Scientist: The target is an NAD(P)-binding domain-containing protein from Lentilactobacillus senioris, or possibly one domain of it: MTKLLIIGAKGSLQQAVAANVLAELEAEITLFDQNLNLEDVTNEMREKVVTGEISDEPLLASAMREQDIVFLAVNGNNQAVETIINQMKQAKVERLILVLPREISNEVAINDTVENSGLNYTILRPDWLPLDVASPEEVRHQIAQIATRIVQDPQNYQTESMEIN

The starting design is an 83-residue minibinder: SQKEEDRKEAERRLKALKKMTEYIEKNIISDPNVSEESKELYKKYQEVAEEFMKNLDDPEKLKELMSELVDMFIELDEEYHRQ

Computed backbone of the complex, before any changes:
Amino acid sequence: MTKLLIIGAKGSLQQAVAANVLAELEAEITLFDQNLNLEDVTNEMREKVVTGEISDEPLLASAMREQDIVFLAVNGNNQAVETIINQMKQAKVERLILVLPREISNEVAINDTVENSGLNYTILRPDWLPLDVASPEEVRHQIAQIATRIVQDPQNYQTESMEIN
Amino acid sequence: SQKEEDRKEAERRLKALKKMTEYIEKNIISDPNVSEESKELYKKYQEVAEEFMKNLDDPEKLKELMSELVDMFIELDEEYHRQ
């Protein structure tokens, strides 16, 4: 059974990913965020909750144990990305799904950090700014579908960077 | 010319600002149950949007302010869905 760690799991994108994975696959999900409660869990048998901050390194290390894949949507904080990558390396978690929206702060630095990490990454690049692209709900749906395909077969989209339109 | 390219980028960013603001007002702020934290984030977003509108002829400033607006848009959408 594939084990997926979702960081920032309270977010709408992260919830859409969790819901689609649980609906389509026999996977186990660990939800990691500061303000998680029982209402954030839709399947108590296959979802685990870890409530805390990325800066709590022992807690994050515990959440990383035995994970196959990490899902991370960034918000411009490159130091948080570096911390998560270091913890992934220490736990020997090699597969990273990273969502990097266009024009956020530190976009180039975060890209370089991930591409130089040595991890088996996939970078998804939604564009929330364009005149003719899908709404944020449609973008969340597309990302959830791609993440589900990676959880189903981790060799899909290896070391790729993809624009989500 | 560089001046023409700068105008095209300003127009693109202005359209993006309008779409982000319409989304926030239609889908987040219109909800009578929206949190005070989301309202405070939107007030900060509006202040940066006002600064954006004052600098339409400064391409480097527009790029900087657009990055702030996109960051706030993402944060506001996440905060709303957390409540």

How does it sit?

Colleague: All structures and binding changes here are computed, not measured. The binder uses its first and third helices. In the first, Lys15, Ala16, Lys19, Met20 and Tyr23 line the target's stretch from Leu129 to Pro136, and Arg13 pairs with its Glu103. The third runs along the target's Pro101 to Ser105 loop and Trp128. Near the binder's end, Arg82 reaches the target's Lys10 and Asp33.

Scientist: What do Met66→Ile and Ile74→Val do together?

Colleague: The variant is predicted to bind worse. In the third helix, Met66 rests against the target's Glu103, and Ile74 against its Pro101 and Trp128. Valine may leave a gap there, but the variant has no reliable placement, and neither mutation can be blamed alone. The starting design remains the template.

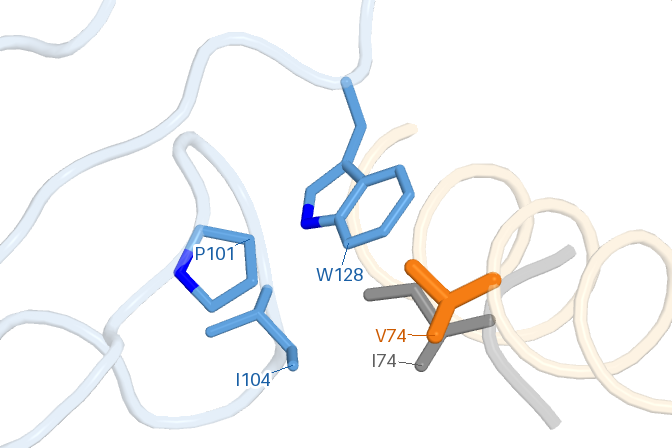
Ile74→Val beside the target's Pro101, Ile104 and Trp128, with the old side chain gray, the new one orange and target residues blue. The close-ups each come from a single predicted structure, whose polar contacts are dashed; the text goes by what most predictions agree on, which may be fewer bonds.

Scientist: And Tyr23→Leu?

Colleague: Predicted affinity is lower. Tyr23 lies against the target's Pro136, and aromatic rings stack well on proline. Leucine may miss that flat contact, though its binding pose is uncertain.

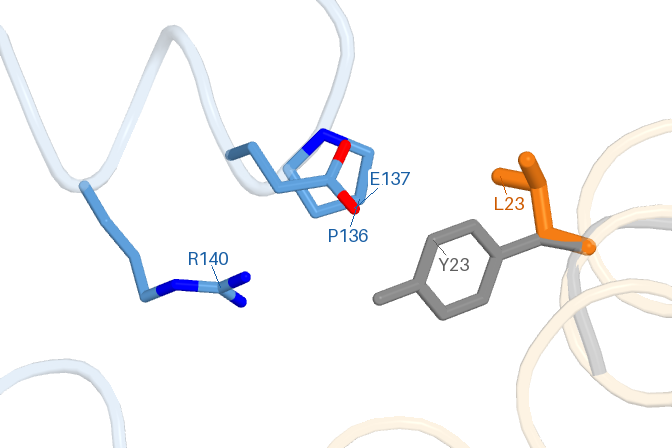
Tyr23→Leu, laid onto the earlier design's pose, near the target's Pro136, Glu137 and Arg140.

Scientist: What about Tyr23→Met?

Colleague: Predicted affinity decreases here too, again without a trustworthy pose. Both replacements are hydrophobic but lack the ring and hydroxyl, which suggests that greasiness alone is not enough beside the target's Pro136. Tyr23 stays.

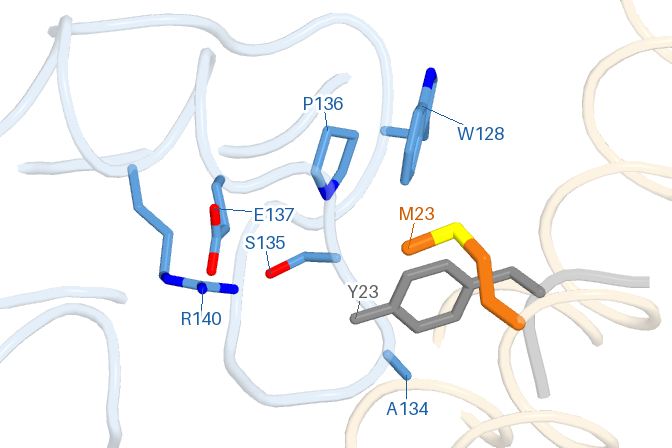
Tyr23→Met near the target's Trp128, Ser135, Pro136 and Arg140.

Scientist: How does Arg13→Asn with Ser67→Tyr fare?

Colleague: It is predicted to bind worse. Both original residues hold the target's Glu103, Arg13 by a salt bridge and Ser67 by a backbone hydrogen bond. Asparagine has no charge and tyrosine might crowd the loop, but with no dependable pose the cause stays open.

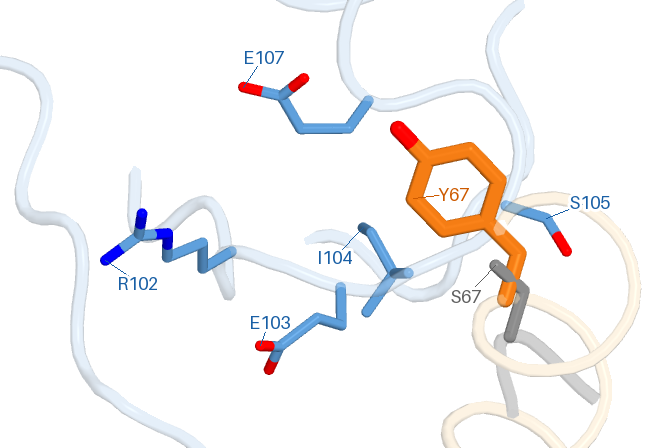
Ser67→Tyr beside the target's Arg102, Glu103, Ile104 and Ser105.

Scientist: What happens with Arg82→Gln?

Colleague: Predicted affinity is about the same. Glutamine gives up the salt bridge to the target's Asp33 and only grazes its Lys10, Gly11 and Ser12. The binder's Lys19 also loses a hydrogen bond to the backbone of target Pro130. Neither bond seems essential, and the template is unchanged.

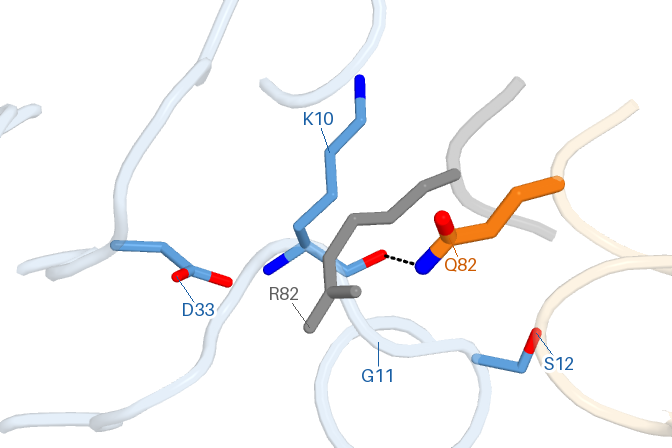
Arg82→Gln near the target's Lys10, Gly11, Ser12 and Asp33.

Scientist: And Ser67→Pro with Glu78→Asp?

Colleague: Predicted affinity increases greatly, and this variant becomes the template. Proline trades serine's hydrogen bond for packing against the target's Glu103. Further along the third helix, Glu78 has no lasting contact, whereas the shorter aspartate brushes the target's Gly11. The binder's Lys19 loses its bond to target Pro130. These modest changes don't explain so large a gain, and the credit belongs to the pair.

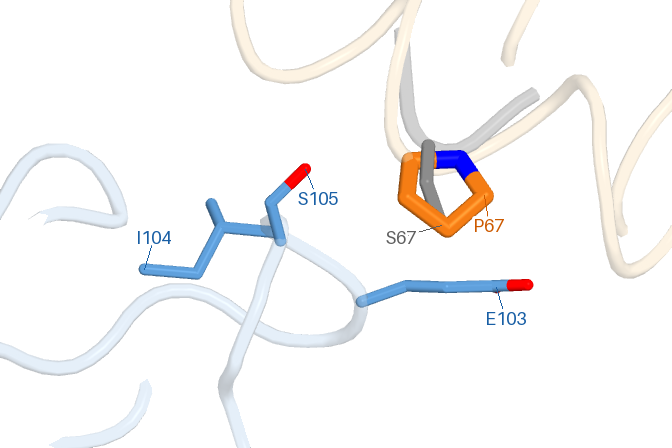
Ser67→Pro beside the target's Glu103, Ile104 and Ser105.

Scientist: What does Asp71→Ser do?

Colleague: It is predicted to bind worse. Asp71, in the third helix, nestles against the target's Ser105 and hydrogen-bonds to both its side chain and backbone. Serine bonds to the target's Asn75 instead, while the binder's Pro67 gains contact with target Ile104. That apparently fails to replace the carboxylate's double hold, so Asp71 stays.

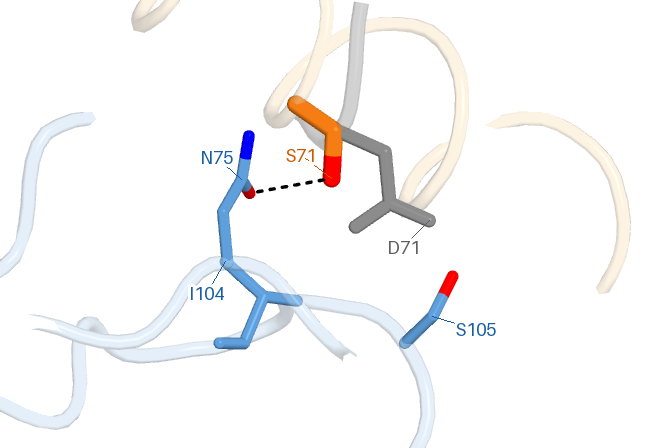
Asp71→Ser among the target's Asn75, Ile104 and Ser105.

Scientist: How about Lys15→Glu?

Colleague: Predicted affinity is much higher, making this the new template. Lys15, in the first helix, has by now a salt bridge to the target's Asp132, while glutamate makes no persistent contact. Losing a salt bridge would ordinarily cost something, so the contacts don't account for this result.

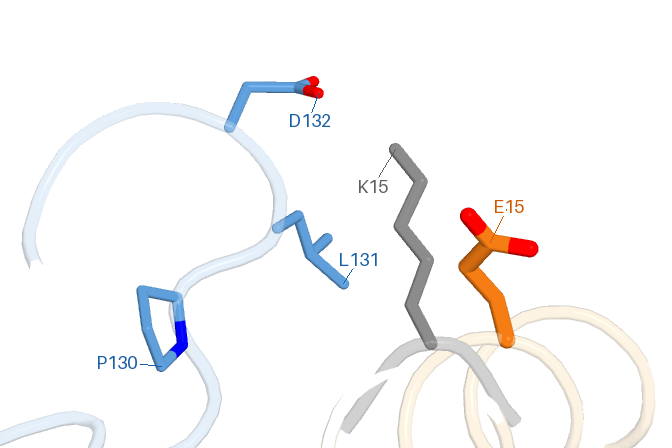
Lys15→Glu near the target's Pro130, Leu131 and Asp132.

Scientist: And Glu15→Arg at that same position?

Colleague: That variant is predicted to bind far worse. Neither side chain has a stable partner on the target. The binder's Lys19 loses a salt bridge to target Asp132, although its Val70, His81 and Arg82 gain contacts. Since glutamate outdoes both lysine and arginine, I infer that positive charge is unwelcome here, perhaps because it repels Lys19 one turn away. Glu15 stays.

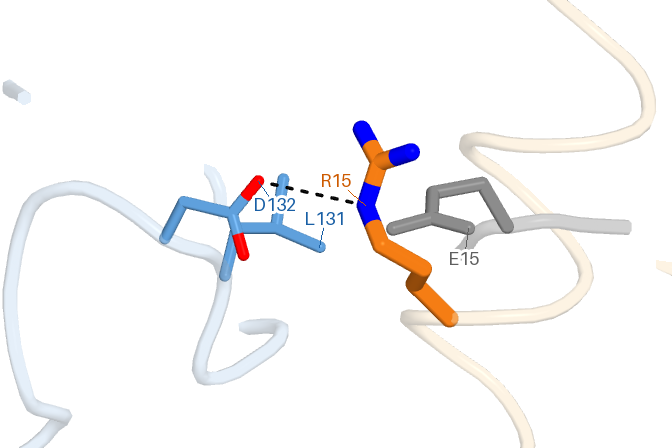
Glu15→Arg near the target's Leu131 and Asp132.

Scientist: What about Leu14→Lys?

Colleague: Predicted affinity hardly moves. This first-helix position makes no regular contact with the target as either residue, which may explain its tolerance. The binder's Met20 loses touch with target Leu129 at no evident cost. The template keeps leucine.

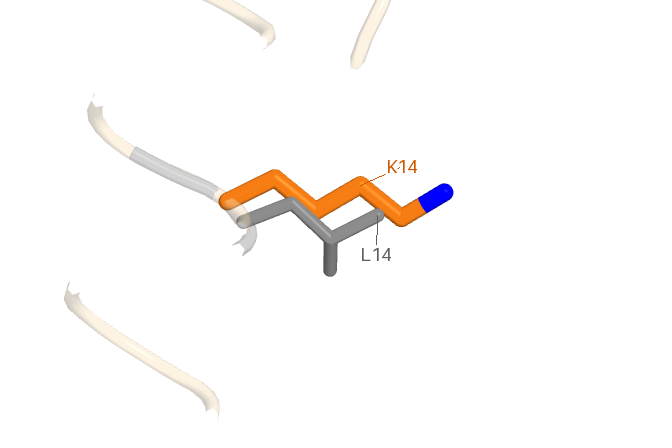
Leu14→Lys, with no target residue close enough to be drawn.

Scientist: And Arg13→Lys?

Colleague: It is predicted to bind about as well. Lysine keeps the charge but drops the salt bridge to the target's Glu103, so that bridge seems dispensable in this template. Arginine is retained.

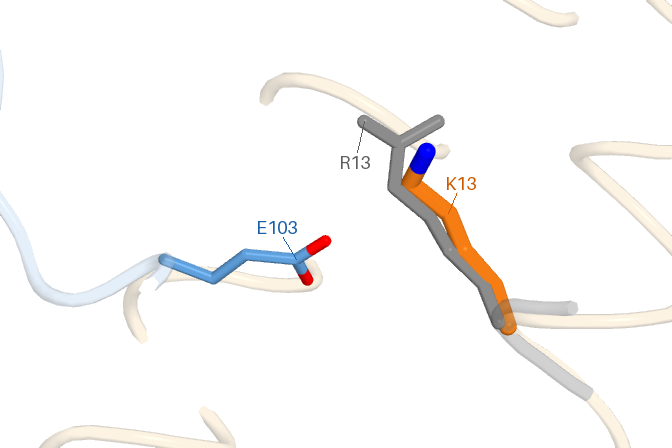
Arg13→Lys near the target's Glu103.

Scientist: What comes of Pro67→Ser with Phe73→Met?

Colleague: Predicted affinity decreases sharply, and the binder shifts on the target. Proline only skims the loop here, and serine restores the hydrogen bond to the backbone of target Glu103. Met73, in the third helix, still meets the target's Trp128, but without phenylalanine's rigid aromatic face. Either mutation could cause the drop, and neither is kept.

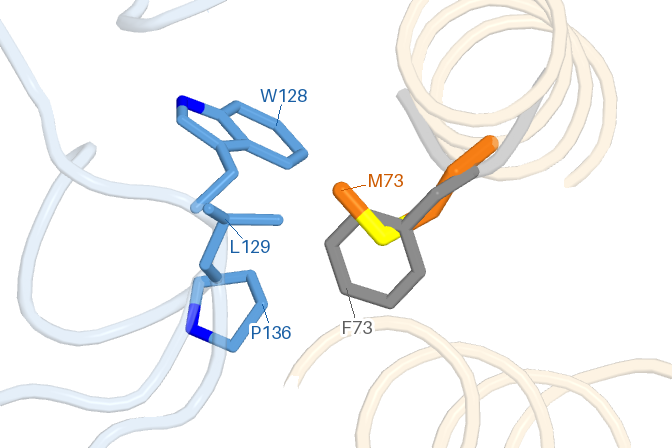
Phe73→Met beside the target's Trp128, Leu129 and Pro136.

Scientist: And Phe73→Ile with Asp77→Trp?

Colleague: Predicted affinity is far lower, and the binder's placement is uncertain. In the template, Phe73 leans on the target's Trp128, while Asp77, a turn further on, touches its Pro136 and forms a salt bridge with its Arg140. The mutations remove a ring at one position and swap charge for bulk at the other. Both could plausibly hurt.

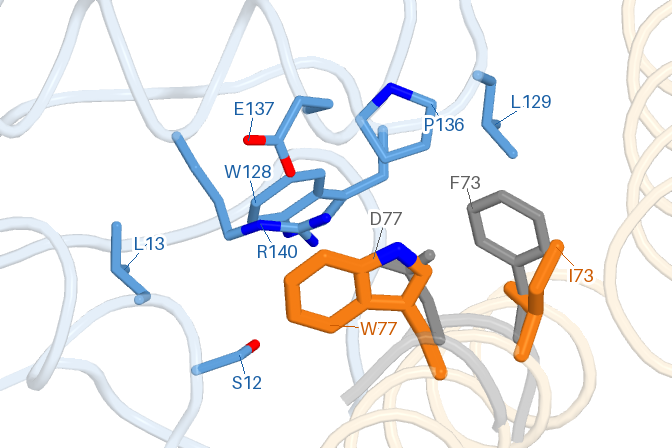
Asp77→Trp and Phe73→Ile, laid onto the earlier design's pose, near the target's Trp128, Leu129, Pro136 and Arg140.

Scientist: What does Ala16→Lys do?

Colleague: It is predicted to bind better and becomes the template. Alanine, in the first helix, simply touches the target's Leu129. Lysine keeps that contact, hydrogen-bonds to the same residue's backbone and forms a salt bridge with the target's Asp127. A long hydrocarbon stem with a charged tip seems well suited to a leucine near an acid.

Around it, the binder's Glu15 now meets target Leu131, and Lys19 replaces Met20 against target Leu129. The gain comes despite Lys19 losing its bridge to target Asp132 and the binder's Glu9 approaching the like-charged target Glu103.

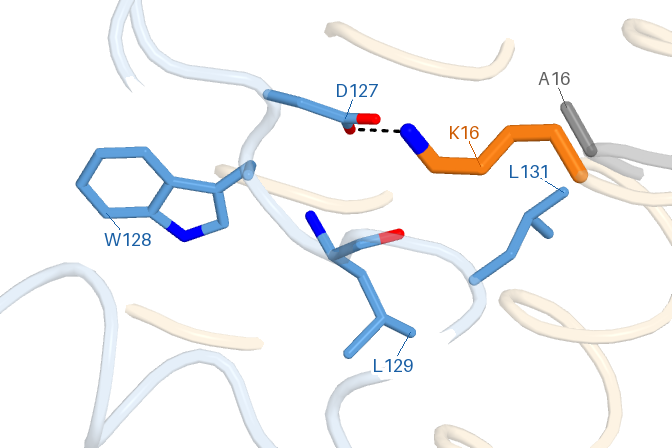
Ala16→Lys among the target's Asp127, Trp128, Leu129 and Leu131.

Scientist: How does Met66→Leu fare?

Colleague: Predicted affinity is essentially unchanged. Both residues just graze the target's Glu103, so the position probably contributes little. The binder's Arg13 loses its salt bridge and Lys16 its packing with target Leu129, with no clear penalty. Met66 stays.

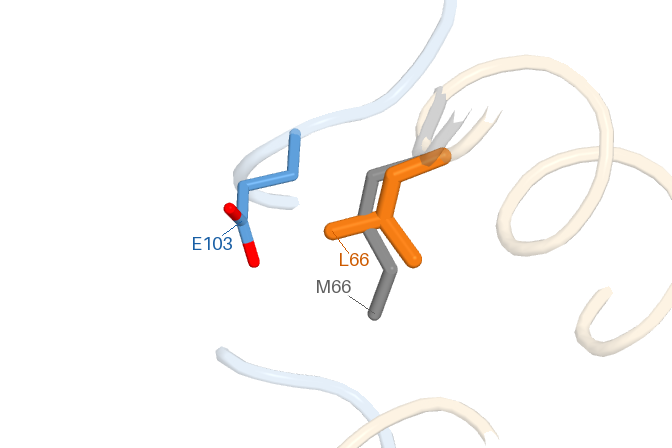
Met66→Leu near the target's Glu103.

Scientist: And Pro67→Asn with Asp77→Ser?

Colleague: This variant is predicted to bind much worse. Asparagine contacts the target's Ile104, as proline does. Ser77, however, only brushes the target's Ser12, giving up aspartate's hydrogen bond to Trp128, contact with Pro136 and salt bridge to Arg140. The binder's Lys16 also leaves target Leu129 for Glu103, and Lys19 loses its bond to target Pro130. Losing Asp77 looks the likelier cause, though the pair doesn't isolate it.

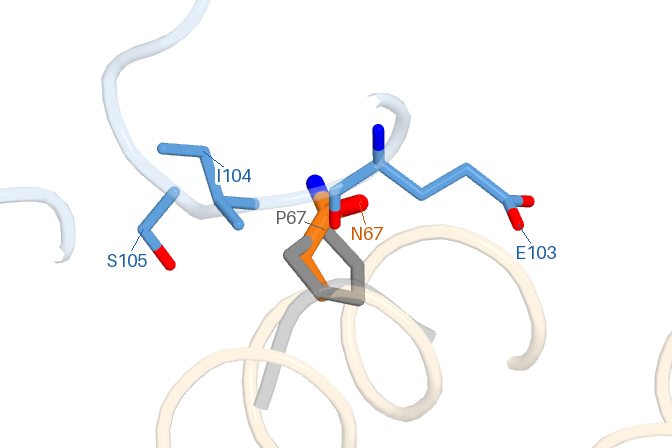
Pro67→Asn beside the target's Glu103, Ile104 and Ser105.

Scientist: What about Pro67→Gln?

Colleague: Predicted affinity stays about level. Glutamine keeps the contact with the target's Ile104 and adds one with its Ser105. Proline's ring therefore seems unnecessary in this template, though it is retained.

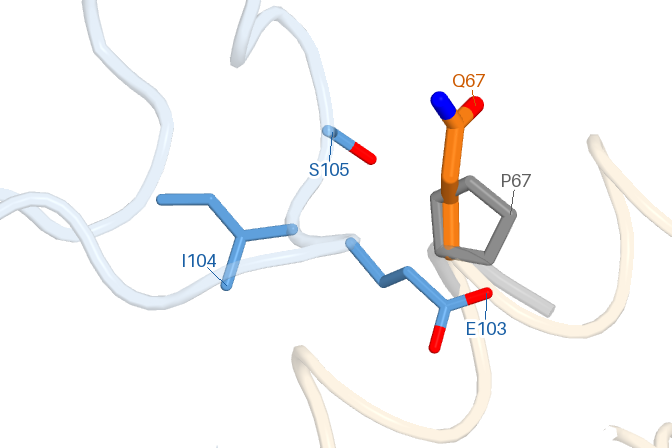
Pro67→Gln beside the target's Glu103, Ile104 and Ser105.

Scientist: Which design comes out best overall?

Colleague: The one carrying Lys15→Glu, Ala16→Lys, Ser67→Pro and Glu78→Asp: SQKEEDRKEAERRLEKLKKMTEYIEKNIISDPNVSEESKELYKKYQEVAEEFMKNLDDPEKLKELMPELVDMFIELDDEYHRQ

It is predicted to bind far better than the starting design, with a confidently modelled interface. Its Asp78 now hydrogen-bonds to the side chain and backbone of the target's Ser12.

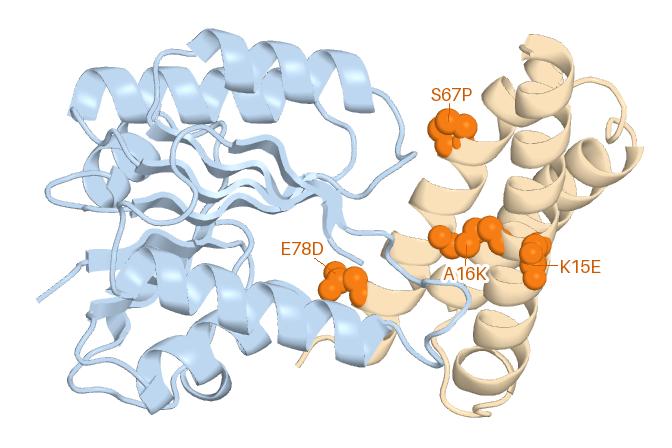
The whole final complex, with the target pale blue, the binder pale orange and side chains that differ from the start as orange spheres.

Scientist: So what does this target want from a binder?

Colleague: In the first helix, the predictions favor lysine at 16, reaching the target's Asp127 and Leu129, tyrosine at 23 against its Pro136, and glutamate at 15. Lys19, never varied, bonds to the target's backbone nearby.

In the third helix, they favor aspartate at 71 for the target's Ser105, and proline or glutamine at 67 beside its Ile104. With support only from paired mutations, they also favor hydrophobic Phe73 and Ile74 around the target's Trp128, Asp77 facing its Arg140, and Asp78 by its Ser12.

Binder positions 13, 14, 66 and 82 tolerate the single substitutions tried. The predictions argue against positive charge at 15, leucine or methionine at 23, serine at 71 and, less certainly, giving up the ring at 73 or the acid at 77.